# A nanobody against a DUF3224 protein

A tryptophan sits among nonpolar side chains on the strands of the target, a DUF3224 domain-containing protein from Candidatus Nitrosocosmicus arcticus. Beside it, a glycine-rich loop offers backbone groups for hydrogen bonds. The binder is a 125-residue nanobody, with residues numbered sequentially rather than by an antibody scheme.

Target sequence: MVLGDLAFEETGKFAGIRALPDGKVEATYQGTGKLFGTDYSSIYTGVATPHGGTLIAEFHGICTTKDGGSIGVWAHGRGRPTGSGLKASWRGGVIWQASSPKFARLNSVPGVWEFDVDEGGNFHLKVWEWK

Starting nanobody: DVQLVESGGGSVQAGGSLRLSCAASGKTARNLVMGWFRQAPGKEREGVAAGAFRFGVTYYADSVKGRFTVSLDNAENTVYLQMNSLKPEDTALYYCAAGETFWFPFITPENYDYWGQGTQVTVSS

Computed backbone of the complex, before any changes:
Amino acid sequence: MVLGDLAFEETGKFAGIRALPDGKVEATYQGTGKLFGTDYSSIYTGVATPHGGTLIAEFHGICTTKDGGSIGVWAHGRGRPTGSGLKASWRGGVIWQASSPKFARLNSVPGVWEFDVDEGGNFHLKVWEWK
Amino acid sequence: DVQLVESGGGSVQAGGSLRLSCAASGKTARNLVMGWFRQAPGKEREGVAAGAFRFGVTYYADSVKGRFTVSLDNAENTVYLQMNSLKPEDTALYYCAAGETFWFPFITPENYDYWGQGTQVTVSS
């Protein structure tokens, strides 16, 4: 097994959604969660691109930990609608840039994530280190 | 289980205005993607305007931008297409459609699950 421990677990909500040309969707969303037991908040911007009945996602964000650390997030993935509204299931990979020594371990490995969204844009995110 | 009934079509001179209505039943229109399509004789059905009103998202075809406005009346569960500065090229049978998922292009008819029977708009020069 190449997956490490669960690093991030987060819940949140889509905050804004814009239609772009060619069927692309830009979304902003924000959440809160725990990173190795430390509370954090997050903001993200992403673009979903239709691709043959599925979706390609690229997104970036910033996590700010309760103790003042900052973690940059760059991620890509694939998604599929799983119901009405915003309901969809997304999977992919991520790389980080953590500013503090406490979370510097994130700078040496990528992660993999699961991101599930309900009809109304409430989401649940889990991220594991890929060691 | 979703029914859509269009109304408000008719004849108007070029430069005039019409408002189409689409009364929805069976599900709350705010929770659907609501689209307007049109089809002129001998042409393919084309997307005109759409809204995912729960999320404040609207779409307009380039040919109607600035002239047409899509809106929702939540209390009446009714979607409107306000059509201003009408041109002869806007003459078509106009359809209301509703889709369950947000994630695909608003102008792709195959992504809409429910359709009305259409209302005729005729614009004379």
């Amino acid at each position: 097994m190449v997956l490490g421990d669960l690093a991030f677990e987060e819940t949140g909500k889509f905050a804004g959604i814009r239609a772009l040309p060619d069927g692309k969707v830009e979304a902003t969303y924000q959440g809160t969660g725990k990173l190795f037991g430390t509370d954090y908040s997050s903001i993200y911007t992403g673009v979903a691109t239709p691709h043959g009945g599925t979706l390609i996602a690229e997104f970036h964000g910033i996590c700010t930990t309760k103790d003042g650390g900052s973690i940059g997030v760059w991620a890509h993935g694939r998604g599929r609608p799983t119901g009405s509204g915003l309901k969809a299931s997304w999977r992919g990979g991520v790389i980080w840039q953590a500013s503090s020594p406490k979370f510097a371990r994130l700078n040496s490995v990528p992660g993999v994530w699961e991101f599930d969204v309900d009809e109304g844009g409430n989401f649940h995110l889990k991220v594991w280190e890929w060691k | 289980d979703v029914q859509l009934v269009e109304s408000g079509g008719g004849s108007v001179q070029a430069g005039g205005s019409l408002r189409l209505s689409c009364a929805a039943s069976g599900k709350t229109a705010r929770n659907l993607v609501m689209g307007w399509f049109r089809q002129a004789p001998g042409k393919e059905r084309e997307g005109v305007a759409a809204g995912a009103f729960r999320f404040g998202v609207t779409y307009y075809a380039d040919s109607v931008k600035g002239r047409f406005t899509v809106s929702l009346d939540n209390a009446e569960n009714t979607v409107y297409l306000q059509m201003n500065s009408l041109k002869p090229e806007d003459t078509a049978l106009y359809y209301c459609a509703a889709g369950e998922t947000f994630w695909f292009p608003f102008i792709t008819p195959e992504n809409y699950d429910y359709w009305g029977q259409g209302t005729q708009v005729t614009v004379s020069s």

All structures and binding effects here are computed, not measured. Each candidate is made from the best design so far, called the template, and compared with it.

## CDR3 and the target's glycine-rich loop

In the binder's CDR3, F102 rests on target G85 and L86 and shares a backbone hydrogen bond with G85. How would you describe the predicted impact of F102->V on binding?

Negative, most likely. The candidate has no reliable pose, so its contacts cannot explain the loss. This template may depend on the larger side chain to settle its loop against the target.

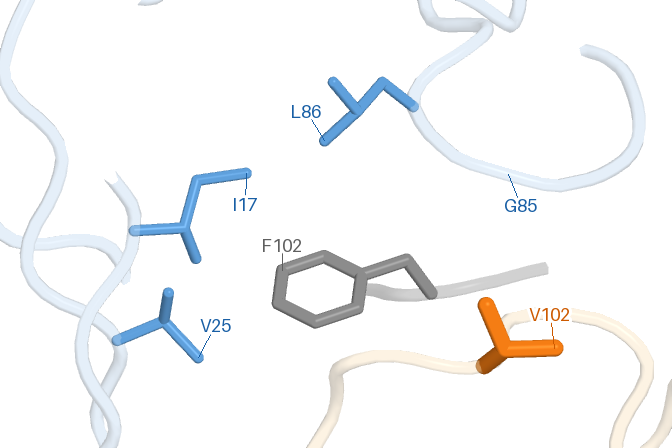
F102->V beside target I17, V25, G85 and L86, with the old side chain gray, the new one orange and target residues blue. These views use one predicted model apiece and draw its polar contacts as dashes; the text counts only contacts that most of the models share.

Binder I107, also in CDR3, makes no lasting contact with the target. Is predicted binding enhanced by I107->L?

No, it is essentially unaltered, and the template stays. Leucine finds no steady partner either. Binder Y59 gains a contact with target A19, but that brings no clear benefit here.

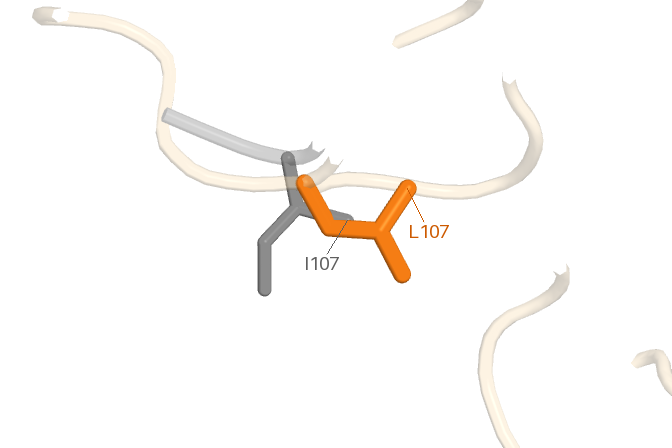
I107->L, with no target residue near enough to be drawn.

F55, in the binder's CDR2, lies against target I17 and L86, while binder F102 covers G85 and L86. Is the F55->E/F102->L candidate expected to gain or lose affinity?

It is expected to lose affinity, and it cannot be placed with confidence. A charged glutamate probably suits the nonpolar I17 and L86 poorly, although the leucine may share the blame.

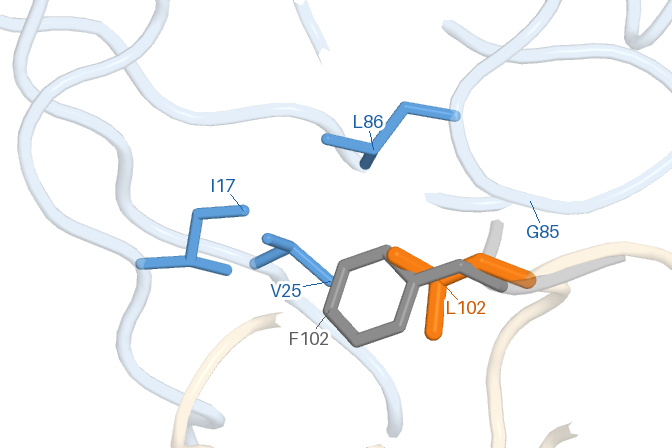
F102->L laid onto the template's pose, near target I17, V25, G85 and L86.

Binder T101 only grazes target P81, G83 and G85, and binder F104 leans on G53 and P81. Weaker or stronger in the prediction: the binder with T101->R/F104->W?

Weaker, with no dependable pose. Both edits add bulk near target P81, so crowding is plausible, but their effects cannot be separated.

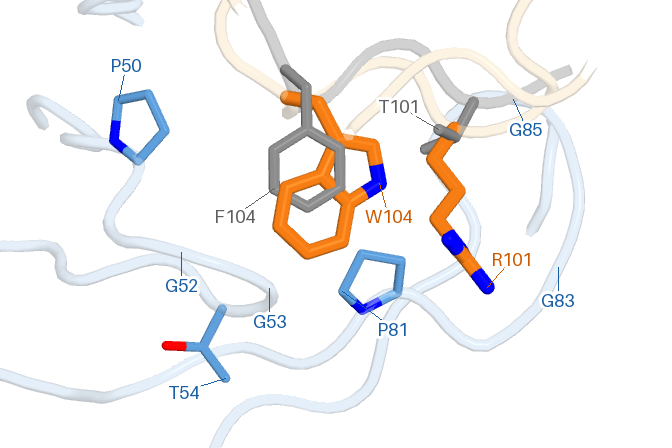
T101->R/F104->W near target P50, G53, T54, P81, G83 and G85.

The backbone of binder E100 forms a hydrogen bond with that of target G85. Does E100->K compromise modelled recognition of the target?

Yes, recognition is compromised, and no convincing pose emerges. Lysine has the same backbone groups, so the side chain probably matters too. Reversing its charge may disturb how CDR3 meets the target loop.

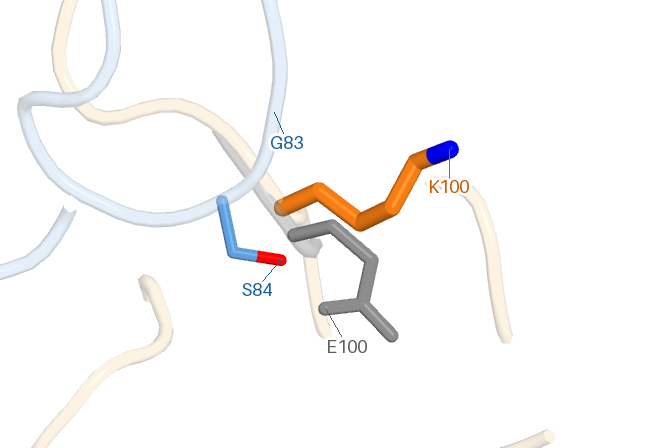
E100->K beside target G83 and S84.

R54, in the binder's CDR2, just brushes target G120, while binder F104 contacts G53 and P81. What is the predicted impact of R54->L/F104->R on binding?

Negative, most likely. The candidate's position on the target is uncertain. Arginine at 104 would bring a charge to a largely nonpolar patch, though losing the arginine at 54 could also contribute.

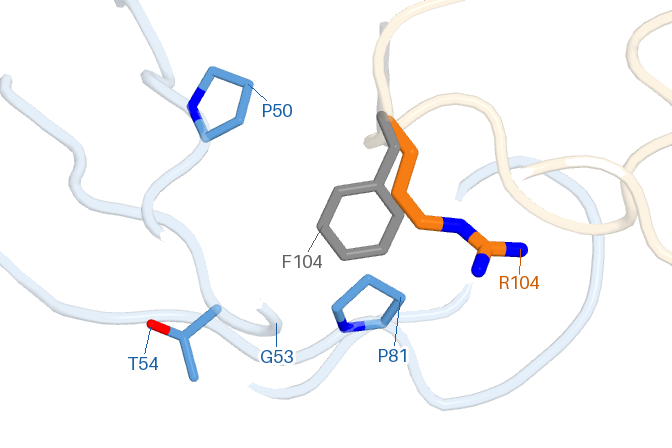
F104->R near target P50, G53, T54 and P81.

Binder V57 sits against target I17, and binder T101 skims P81, G83 and G85. Does V57->E/T101->H enhance computed binding?

No, it diminishes it and leaves no trustworthy pose. Glutamate may be a poor neighbor for I17, or histidine may be too bulky beside the target loop. The starting design remains the template.

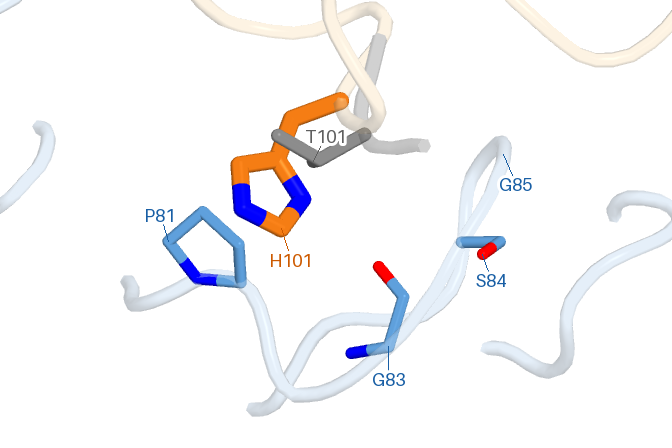
T101->H beside target P81, G83, S84 and G85.

## CDR3 and CDR2 along the target's strands

P105, in the binder's CDR3, touches target G23 and P50. Tell me whether the P105->T candidate gains or loses predicted affinity.

It gains a great deal and becomes the template. T105 itself has no steady target contact, but its neighborhood shifts: binder I107 now meets target D22 and G23, binder Y59 meets A19, and binder W103 loses its contact with A48.

Proline restricts the backbone, so replacing it may let CDR3 adopt a shape that fits better. The Y59 contact alone is an unlikely explanation, since it also appears with I107->L.

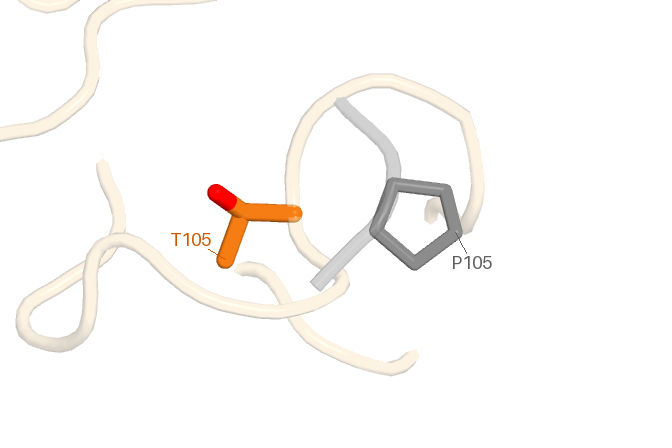
P105->T, with the earlier binder laid onto the candidate's pose and no target residue close enough to show.

Binder W103 nestles among target F14, V25, L55, P81, L86, A88 and W90 and hydrogen-bonds to the backbone of L86. Binder V57 touches I17. Is the binder with V57->T/W103->I predicted to be weaker or stronger?

Much weaker, and it has no reliable pose. Isoleucine can neither fill the space of a tryptophan ring nor donate a side-chain hydrogen bond. That makes the loss of W103 the likelier cause, although the more polar residue at 57 is not tested alone.

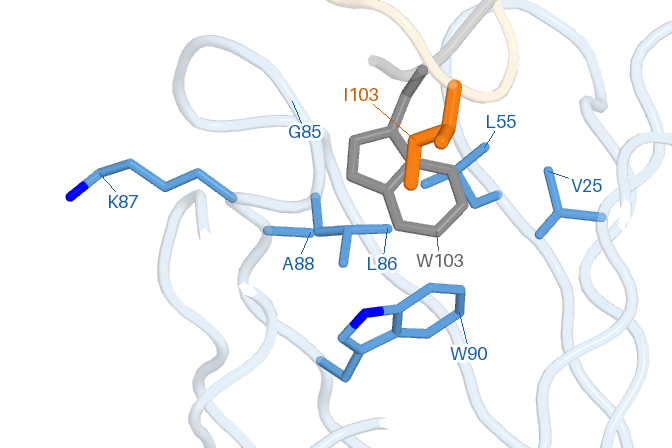
W103->I among target V25, L55, L86, A88 and W90.

In this template, binder F104 spreads across target P50, G53, T54, L55 and P81. Does F104->A compromise predicted recognition?

No, recognition is about the same, and the template keeps F104. Alanine makes no steady target contact, so the ring seems to add little overall despite all it touches. A contact in a structure does not necessarily hold the complex together.

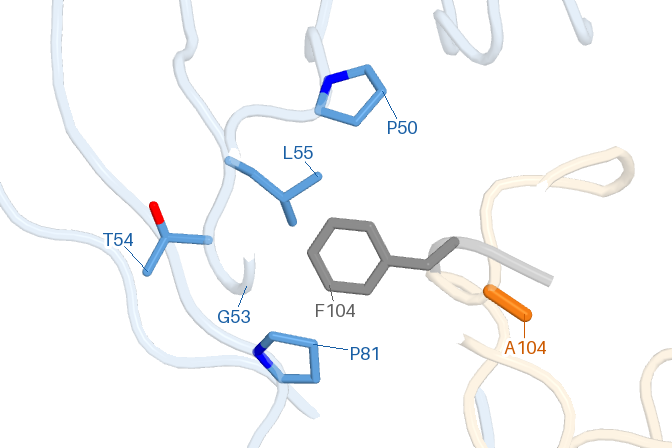
F104->A beside target P50, G53, T54, L55 and P81.

Y59, in the binder's CDR2, rests on target A19. How would you describe the computed effect of Y59->A on binding?

Negative, most likely. Alanine hardly reaches A19, and binder I107 loses its contact with target G23. A large side chain at 59 probably bridges the gap to the strand and steadies this edge of the interface.

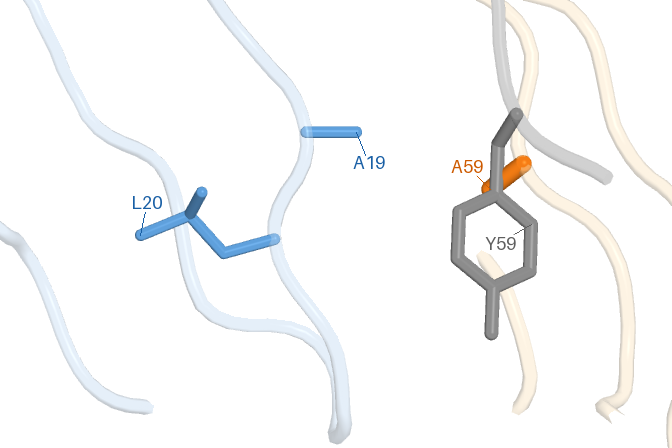
Y59->A near target A19 and L20.

Binder G56, also in CDR2, has no regular partner on the target. Is modelled binding enhanced by G56->P?

No, it is greatly diminished, and the candidate cannot be placed reliably. With no direct contact to lose, the cause may lie in the backbone. Glycine permits angles that proline forbids, so the edit could distort the loop that presents binder F55 and V57.

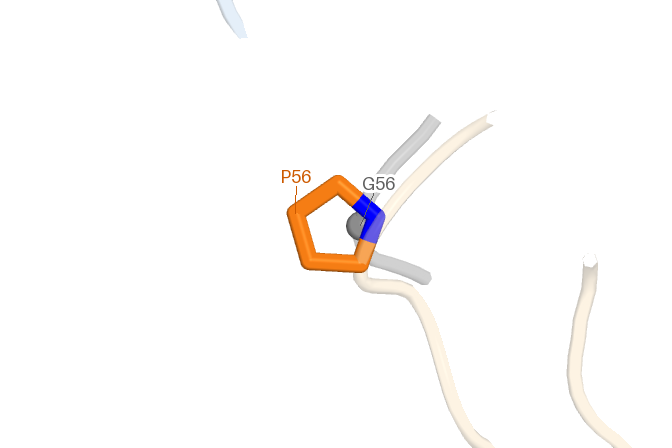
G56->P, with no target residue within drawing range.

Binder Y59 contacts target A19, and binder F104 covers P50, G53, T54, L55 and P81. Does the Y59->F/F104->L candidate gain or lose affinity in the prediction?

It gains affinity, and both edits pass into the template. F59 and L104 keep the partners of the residues they replace, while binder T101 adds a hydrogen bond to the backbone of target G83. Neither the hydroxyl at 59 nor the ring at 104 appears necessary, but the gain cannot be assigned to either edit alone.

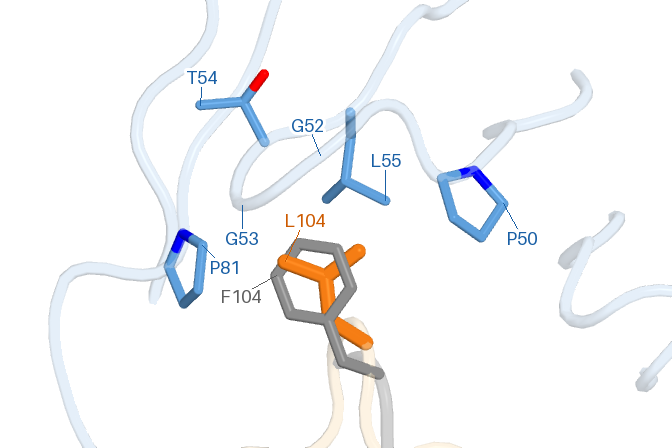
F104->L beside target P50, G53, T54, L55 and P81.

## CDR1 and the surface around target L86

N31, in the binder's CDR1, has no persistent contact with the target. Weaker or stronger, as computed: the binder with N31->D?

Neither, so the edit is not kept. Aspartate likewise makes no steady contact, and its charge is probably too far from the target to matter.

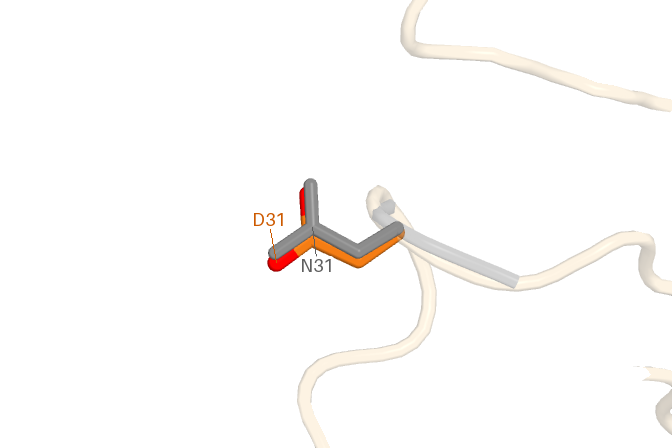
N31->D, with no target residue close enough to appear.

Binder F102 now lies against target I17, V25, G85 and L86, with its backbone still bonded to G85. In this template, does F102->V compromise predicted recognition?

No, recognition improves, and the candidate becomes the template. V102 keeps the backbone bond and the contacts with G85 and L86. Binder F59 extends its reach to target L20 and P21, and the hydrogen bond from binder T101 moves from the backbone of G83 to that of G85.

The same edit is unfavorable in the starting design, so its effect depends on one or more of the changes at 59, 104 and 105. With those in place, a compact valine may let the binder settle closer to the strand.

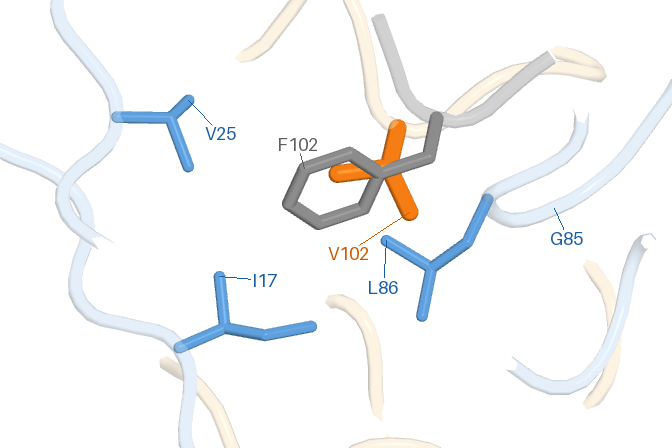
F102->V near target I17, V25, G85 and L86.

Binder F55 touches target I17, G85, L86 and G120, while binder V102 sits on G85 and L86 and bonds to the G85 backbone. What impact is F55->Y/V102->L expected to have on binding?

A negative one, most likely, and the template stands. Y55 forms a hydrogen bond to the backbone of target E119 but gives up I17 and G120. L102 keeps the backbone bond and the L86 contact, and trades its packing against G85 for V25. The new hydrogen bond may not repay the lost packing, or leucine may fit less well than valine.

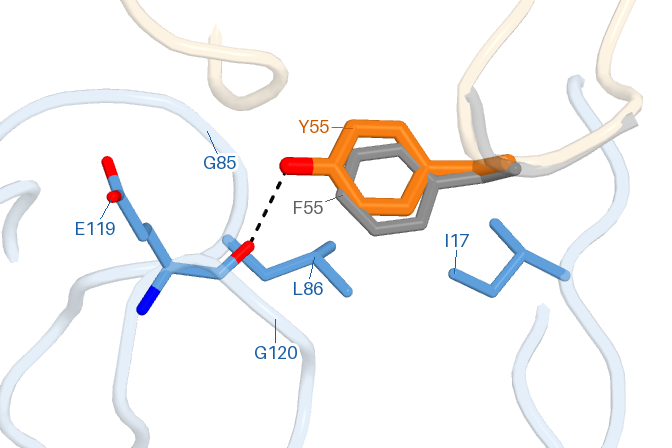
F55->Y among target I17, G85, L86, E119 and G120.

## The whole interface

The best design carries Y59->F/F102->V/F104->L/P105->T. Its predicted binding is far better than that of the starting design, and its modelled interface is moderately confident.

Final nanobody: DVQLVESGGGSVQAGGSLRLSCAASGKTARNLVMGWFRQAPGKEREGVAAGAFRFGVTFYADSVKGRFTVSLDNAENTVYLQMNSLKPEDTALYYCAAGETVWLTFITPENYDYWGQGTQVTVSS

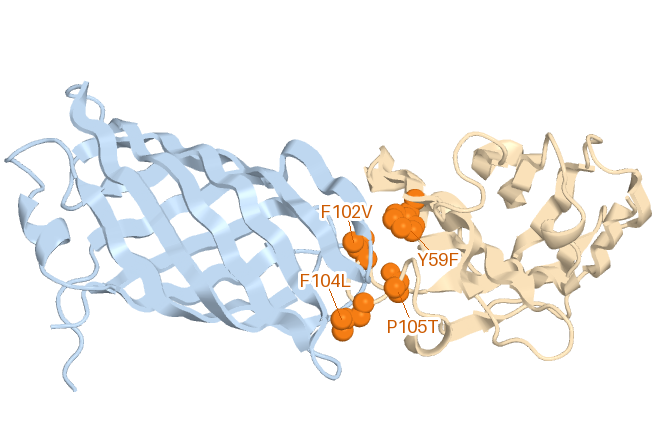
The final complex, with the target pale blue, the binder pale orange and the side chains that differ from the start as orange spheres.

What does this target want from a binder?

The predictions favor a nonpolar core bordered by hydrogen bonds to the target's backbone. At the center, binder W103 fills the pocket that includes target F14, V25, L55 and W90, with binder F106 nearby on A19 and V25. Binder E100, T101 and V102 all bond to the backbone of target G85, and E100 also bonds to S84.

Around that core, they favor uncharged, mostly nonpolar side chains: F55 and V57 over target I17, and an aromatic ring at 59 over A19. Threonine in place of proline at 105 gives the largest predicted gain, probably through loop shape. Position 104 tolerates alanine and holds leucine in the best design, while valine at 102 helps only once the other edits are present.

The predictions argue against lysine at 100, proline at 56 and alanine at 59. Paired edits also warn, less directly, against replacing W103, adding bulk at 101, or putting a charge at 55, 57 or 104. Conservative edits at 31 and 107, made where neither residue has a steady target contact, change little.